Engineer: The surface this nanobody covers is a helix and its neighbouring loops on thiamine diphosphokinase from Fusobacterium, with greasy side chains lying among acids and glutamines.

The target sequence is: MKRAYLFLNGELRGSQNFYQNLLQEKQGDIFCVDGGSRHLQSLGITPKELWGDLDSTSPILRVEWEKQGCQVFQFPIEKDFTDFELLLQSLEQRSYEEWIVIGGLGGDTDHLLSNLYLCIQYPKIQFLSEEESIFLSPSHYLFQNLQGHKVSFIPFSNSILSLSLKGFQYNLSSYHLQQGETLCHGNTIVKEKAEITFENGLLLVVLKNKKLISK

The starting nanobody is: QLQLVESGGGLVQPGGSLRLSCAASGFTIYGSQMAWVRQPHGKGLEYIATIFPWMDVDWYSDSVKGRFTISRDNAKNTLYLQMNSLKPEDTAMYYCAKTRGTIWRGRRILYKGQGTQVTVSS

The predicted pose of the binder on its target:
Amino acid sequence: MKRAYLFLNGELRGSQNFYQNLLQEKQGDIFCVDGGSRHLQSLGITPKELWGDLDSTSPILRVEWEKQGCQVFQFPIEKDFTDFELLLQSLEQRSYEEWIVIGGLGGDTDHLLSNLYLCIQYPKIQFLSEEESIFLSPSHYLFQNLQGHKVSFIPFSNSILSLSLKGFQYNLSSYHLQQGETLCHGNTIVKEKAEITFENGLLLVVLKNKKLISK
Amino acid sequence: QLQLVESGGGLVQPGGSLRLSCAASGFTIYGSQMAWVRQPHGKGLEYIATIFPWMDVDWYSDSVKGRFTISRDNAKNTLYLQMNSLKPEDTAMYYCAKTRGTIWRGRRILYKGQGTQVTVSS
Repeated sequence: MKRAYLFLNGELRGSQNFYQNLLQEKQGDIFCVDGGSRHLQSLGITPKELWGDLDSTSPILRVEWEKQGCQVFQFPIEKDFTDFELLLQSLEQRSYEEWIVIGGLGGDTDHLLSNLYLCIQYPKIQFLSEEESIFLSPSHYLFQNLQGHKVSFIPFSNSILSLSLKGFQYNLSSYHLQQGETLCHGNTIVKEKAEITFENGLLLVVLKNKKLISK
Repeated sequence: QLQLVESGGGLVQPGGSLRLSCAASGFTIYGSQMAWVRQPHGKGLEYIATIFPWMDVDWYSDSVKGRFTISRDNAKNTLYLQMNSLKPEDTAMYYCAKTRGTIWRGRRILYKGQGTQVTVSS
């Protein structure tokens, strides 16, 4: 599986150990956007590419990364697209099967909302932290071995046609979910296999990764 | 003022070649998502080629892939379309456009020029 990790300037929620283990277990190419450089520096990781940072990455770090083979893509501050959007346009033409965004959550509410809405334009985006995973669901999706994890389903289109949920605390059978309904918020996975199916629509999944079991 | 001026169209025999040009003013094409779109008589617009800002990445529709090449000259602020192995079905009005959007969700035209006619017939 060809995987892209996209490090942004937002909060890196959780421990460094989580991210080091993640990148070691699920290897992929690492892309840095703007101030995402601070996270990669802290983790001791050199990205494959650095996009857009004139101000947030020290000149010393940039030179060190270039010596290690990092390609640098610098752009004017005033432009039609954010540096993240430029990277996404480039990735759309590459053969990555997963796009995992790290540091895309937290901070200002308007930045958070803008990043989440990028899933509409780029449905491969998955936001990941130690605390949660956020992504647009395929029309058939299977959770495995996640009993006890909380999950919410949020319509990002006018409707979700024939939504079925199986293996959750609150199941659905061929329900037509409308945008603005909160029926599917605050669910829990209760079976070893839990399944989402629907015919049409953009369904955002917010999965809580932490278990608050014992301690 | 944003302006896009296409040129280089004309009548050509099947199998022939043409090179279209699009002079841009009021913005830089290097920093823009630019496209060639075409409209055959009595039909809708078809996106045929897209070039992305500041990178060597191009997209082509299946109908022209391998025959057409999009390029730009940043010093002249000019977009090009090299059209080879032309077929009668390539007959259309060709437009240069500044666009936004994605391949997944579809692109939309922010600005386009007046177009240049390409006619492929024997």

Analyst: The structures are computer models, and every effect on binding is predicted from them rather than measured. Numbering runs sequentially along each chain, without an antibody scheme. All mutations are in the binder, and each design builds on the best so far, the template.

Engineer: Is predicted binding lower or higher after F52L, V57T and R105D together?

Analyst: Lower. In the template, Phe52 in the binder's CDR2 loop rests against target Gln89 and Gln93, with Val57 also against Gln93, while Arg105 in CDR3 meets target Ile120 and Gln121. The variant cannot be placed reliably, and the loss can't be assigned to any one mutation.

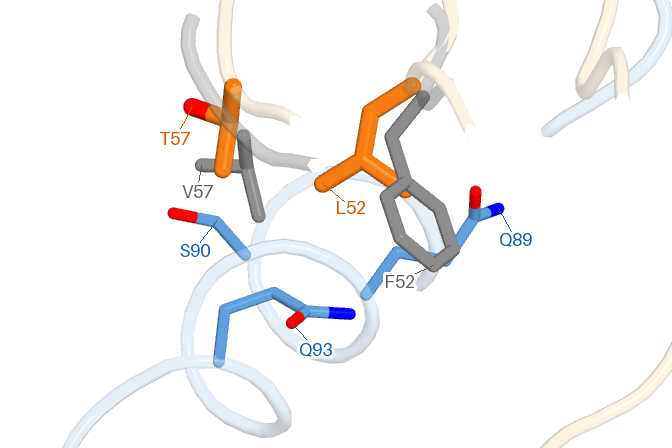
F52L and V57T beside target Gln89, Ser90 and Gln93, with old side chains gray, new ones orange and target residues blue. Dashes in these pictures mark polar contacts in a single prediction; the text follows the consensus of the predictions, so the two can differ.

Engineer: Tell me whether the Q33Y variant is expected to gain or lose affinity.

Analyst: It is expected to lose a great deal. Gln33, in the binder's CDR1, lies against target Phe81. The bulkier tyrosine may not fit there, though there is no dependable model of the variant to confirm it.

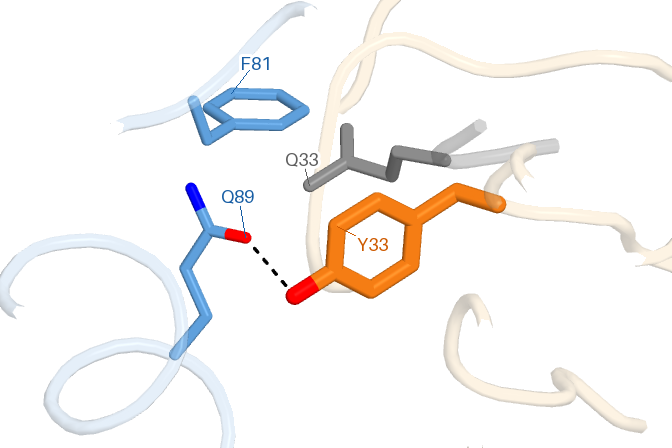
Q33Y with target Phe81 and Gln89.

Engineer: Is the R105S variant predicted to be the better binder?

Analyst: No, predicted worse, and its position on the target is uncertain. Serine is probably too short to lie along target Ile120 and Gln121 as arginine does. The same could apply to the earlier aspartate.

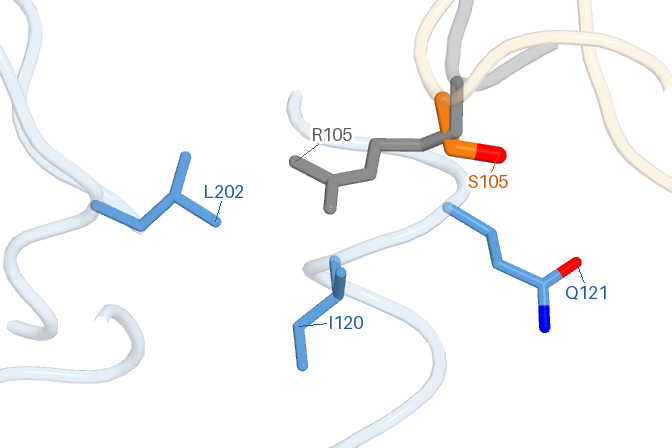
R105S near target Ile120, Gln121 and Leu202.

Engineer: Is W54Y likely to harm binding?

Analyst: No, it is likely beneficial, and this design becomes the template. At this CDR2 position, tyrosine keeps tryptophan's contacts with target Phe75, Pro76, Lys79 and Leu86. Elsewhere, binder Trp104 picks up target Lys124 but loses its backbone hydrogen bond to target Glu92, and binder Lys98 loses its salt bridge to target Asp80. The smaller ring may fit more comfortably, but the contacts alone don't explain the gain.

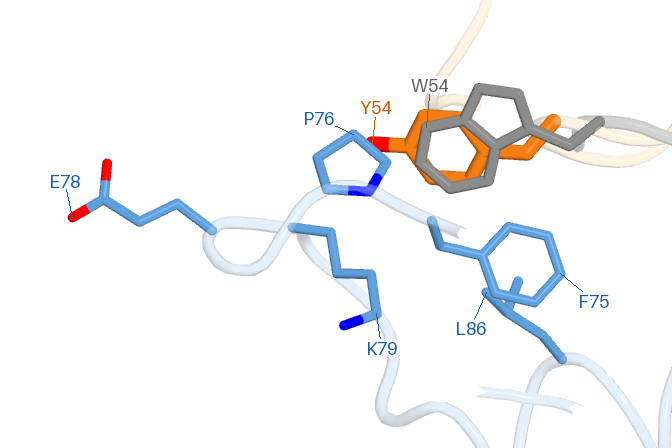
W54Y among target Phe75, Pro76, Lys79 and Leu86.

Engineer: What's R100Y likely to do to binding?

Analyst: Likely nothing, so the template keeps arginine. Arg100 in CDR3 leans on target Phe81 and donates a hydrogen bond to the backbone of target Asp80. Tyrosine gives up that bond, stays against Phe81 and reaches target Gln121, which looks like an even trade.

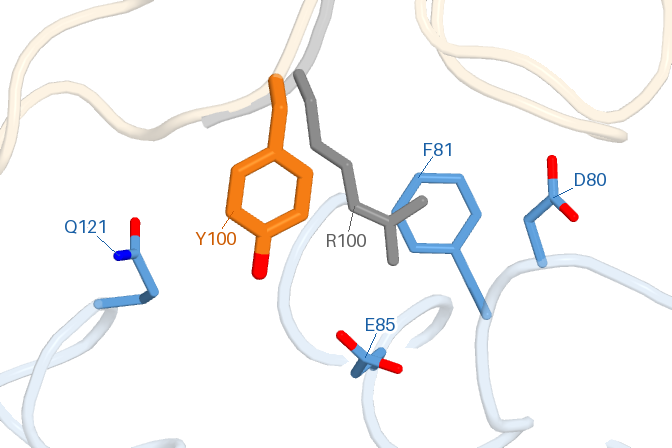
R100Y with target Asp80, Phe81, Glu85 and Gln121.

Engineer: Any predicted binding penalty from P53V?

Analyst: Yes, a large one. Binder Pro53 nestles among target Phe81, Leu86 and Gln89, whereas the valine variant yields no trustworthy arrangement. Valine is also hydrophobic, so the site may depend on proline's compact ring or on the way it restrains the CDR2 backbone.

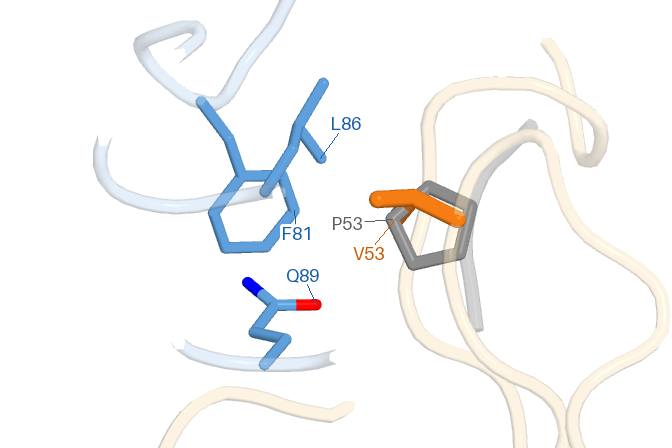
P53V among target Phe81, Leu86 and Gln89.

Engineer: Is modelled binding lower or higher after F52Y?

Analyst: Higher, and F52Y joins W54Y in the template. The ring stays against target Gln89 and exchanges target Gln93 for Glu92, with which it forms a hydrogen bond. A hydroxyl suits a carboxylate partner, which may explain the gain. Binder Lys98 also recovers its salt bridge to target Asp80, while binder Ile103 loses its backbone bond to Glu92.

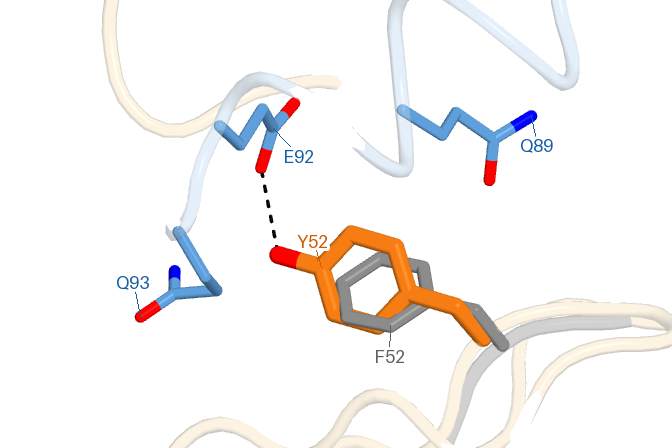
F52Y beside target Gln89, Glu92 and Gln93.

Engineer: Tell me whether combining M55G, W59S and T102L gains or loses affinity.

Analyst: It is predicted to lose heavily, with no credible bound structure. In the template, binder Met55 sits against target Trp51, Leu86 and Ser90, and binder Trp59 against target Gln93. Binder Thr102 touches target Gln121 and Tyr122 and hydrogen-bonds to the Gln121 backbone. Two large side chains and a hydroxyl disappear together, so their costs can't be separated.

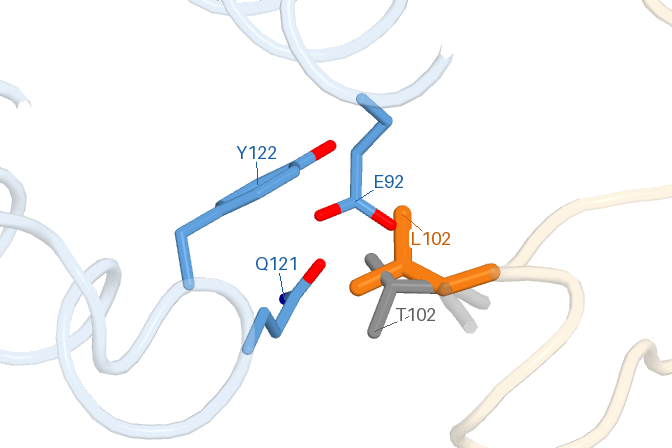
T102L near target Glu92, Gln121 and Tyr122.

Engineer: Is the W104G variant predicted to bind better?

Analyst: No, predicted worse. Trp104 in CDR3 now spreads across target Glu92, Trp99, Tyr122, Pro123 and Lys124, while glycine only grazes Glu92. Binder Tyr52 also moves its hydrogen bond from Glu92 to target Gln93. Losing the broad indole surface is a plausible cause.

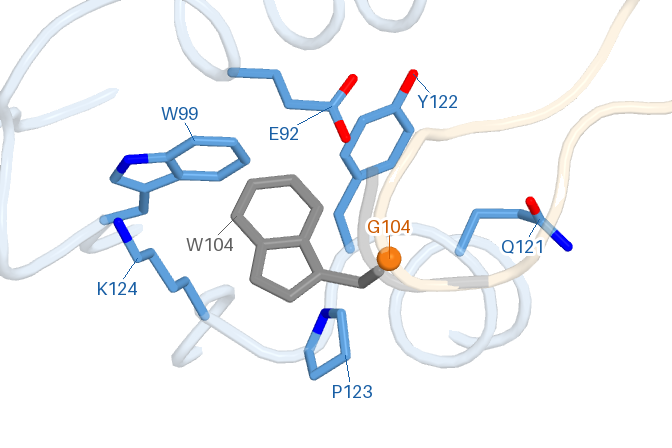
W104G with target Glu92, Trp99, Tyr122, Pro123 and Lys124.

Engineer: Is P53A likely to be harmful to binding?

Analyst: Yes, likely very harmful. Alanine keeps target Phe81 but loses Leu86 and Gln89. The salt bridge from binder Lys98 goes too, and new hydrogen bonds from binder Tyr52 and Ile103 don't compensate. Taken with valine, this suggests that the site needs proline's particular shape or rigidity.

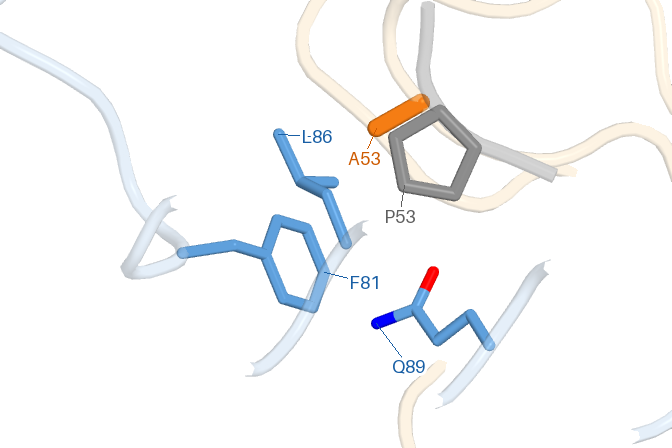
P53A among target Phe81, Leu86 and Gln89.

Engineer: What's W104M likely to do to binding?

Analyst: Likely diminish it. Methionine covers much of tryptophan's patch and adds a backbone hydrogen bond to target Glu92, but misses target Tyr122. Binder Tyr52 again shifts from Glu92 to target Gln93, and binder Lys98 loses its salt bridge. A flexible chain may be a poor substitute for a flat ring in this template.

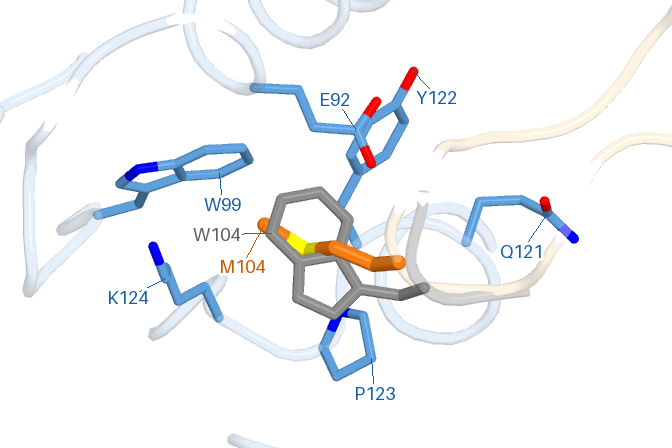
W104M with target Glu92, Trp99, Tyr122, Pro123 and Lys124.

Engineer: Any binding penalty from Y52D?

Analyst: Yes, a steep predicted penalty. Aspartate only brushes target Gln89 and Gln93, giving up the ring's packing and the hydrogen bond to target Glu92. It is short, and its charge is probably unwelcome near that glutamate. Binder Met55 also shifts from target Ser90 toward Phe73 and Phe75.

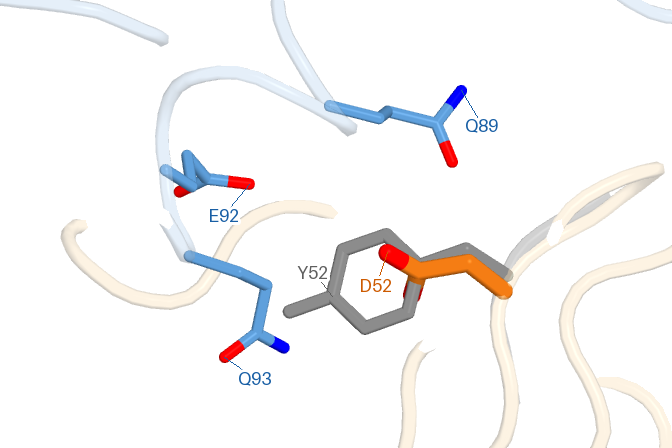
Y52D beside target Gln89, Glu92 and Gln93.

Engineer: Is computed binding lower or higher after W104K?

Analyst: Lower. Tryptophan's broad contact gives way to a positive charge near target Lys124, and binder Tyr52 loses its hold on target Glu92. Lost packing would fit the glycine and methionine results too, and repulsion may add to it.

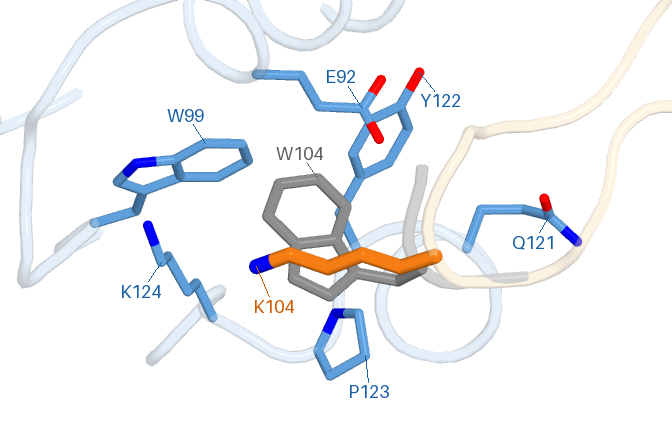
W104K with target Glu92, Trp99, Tyr122, Pro123 and Lys124.

Engineer: Tell me whether the design with Y52F, V57E and T102G gains or loses affinity.

Analyst: It gains predicted affinity and becomes the template, keeping W54Y. The restored binder Phe52 lies against target Gln89 and Gln93. Where binder Val57 touched Gln93, Glu57 forms a hydrogen bond with target Ser90. Binder Gly102 gives up threonine's bond to target Gln121 and hardly meets the surface.

The backbones of binder Ile103 and Trp104 now both bond to target Glu92, while Trp104 leaves target Trp99, Tyr122 and Pro123. Glycine may let CDR3 settle differently, but no single mutation can take the credit.

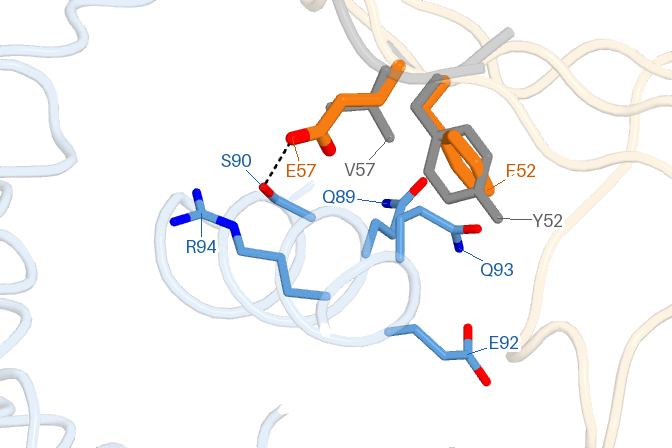
Y52F and V57E along target Gln89, Ser90, Glu92, Gln93 and Arg94.

Engineer: Is the M55V variant predicted to be the better binder here?

Analyst: No, predicted worse. Valine still touches target Trp51 but loses Leu86 and Ser90, and binder Gln33 loses a hydrogen bond to target Gln89. Spanning this patch seems to take methionine's longer, unbranched chain.

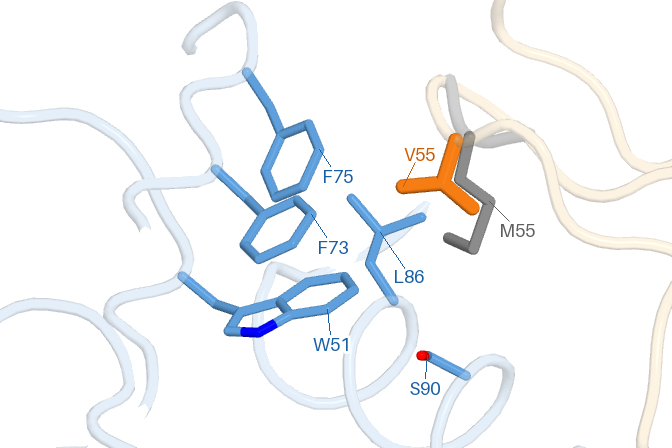
M55V among target Trp51, Phe73, Phe75, Leu86 and Ser90.

Engineer: Is F52H likely to harm binding?

Analyst: Yes, likely by a wide margin. Histidine keeps target Gln89, leaves Gln93 for Leu86 and Ser90, and hydrogen-bonds to the Leu86 backbone. Meanwhile binder Met55 loses Leu86 and Ser90, and binder Tyr54 loses target Lys79. The polar ring appears to gain its bond at its neighbours' expense.

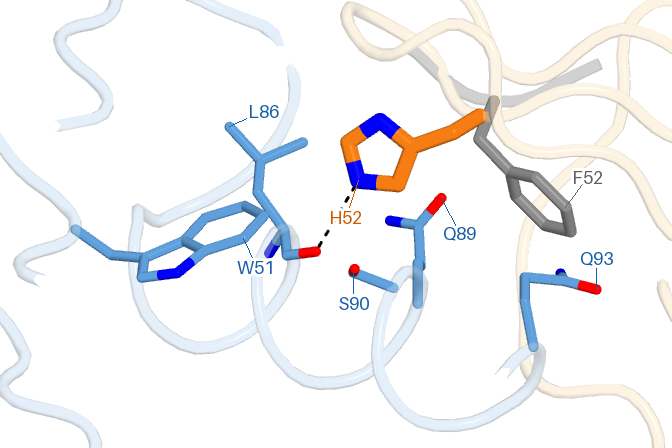
F52H with target Trp51, Leu86, Gln89, Ser90 and Gln93.

Engineer: What's W104K likely to do to binding on this template?

Analyst: Likely nothing, so tryptophan stays. Here binder Trp104 contacts only target Glu92, and lysine preserves the backbone hydrogen bond to it, despite again lying near target Lys124. That suggests the earlier penalty owes more to lost packing than to charge.

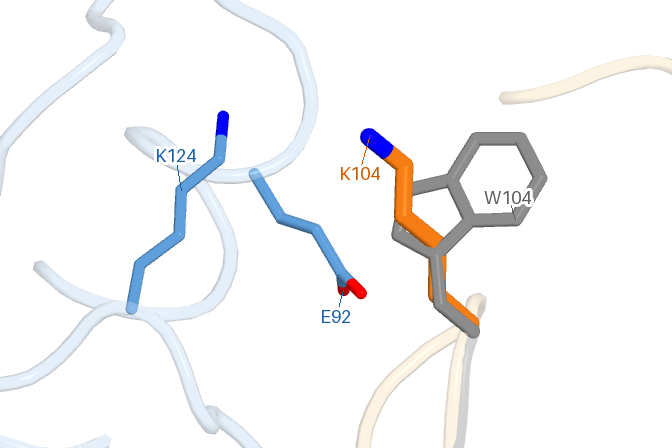
W104K beside target Glu92 and Lys124.

Engineer: Which design comes out best overall?

Analyst: The one carrying W54Y, V57E and T102G, with position 52 back at phenylalanine. It is predicted to bind far better than the start, and its interface is modelled with confidence.

Its sequence is: QLQLVESGGGLVQPGGSLRLSCAASGFTIYGSQMAWVRQPHGKGLEYIATIFPYMDEDWYSDSVKGRFTISRDNAKNTLYLQMNSLKPEDTAMYYCAKTRGGIWRGRRILYKGQGTQVTVSS

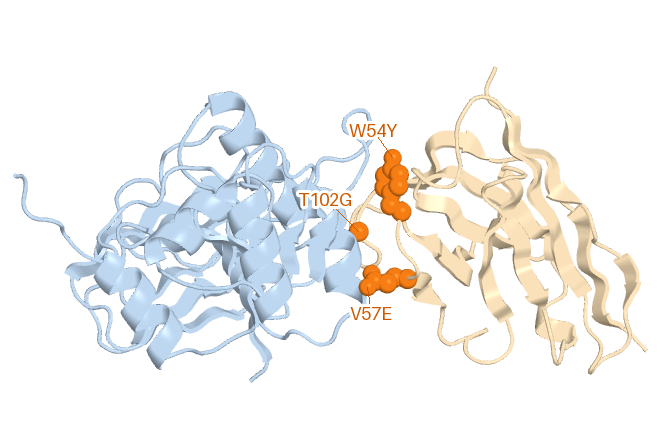
The whole final complex, with the target pale blue, the binder pale orange and the side chains that differ from the start as orange spheres.

Engineer: So what does this target want from a binder?

Analyst: The predictions favor a closely fitted, largely hydrophobic CDR2. That means proline at 53 against target Phe81 and Leu86, tyrosine over tryptophan at 54 against target Phe75 and Pro76, and methionine at 55 reaching from target Trp51 to Ser90. Position 52 suits phenylalanine or tyrosine beside target Gln89. Binder Glu57 and Gly102 are favored as a set with Phe52.

In CDR3, the best model pairs binder Lys98 and Arg100 with target Asp80 and Glu85, though tyrosine is tolerated at 100. It offers target Glu92 the backbone of binder residues 103 and 104, and keeps a long arginine at 105 against target Ile120. Tryptophan at 104 seems to matter when the loop lays it across target Trp99, Tyr122 and Pro123.

The predictions argue against replacing binder Pro53, shortening Met55 or Arg105, putting tyrosine at 33, or putting aspartate or histidine at 52.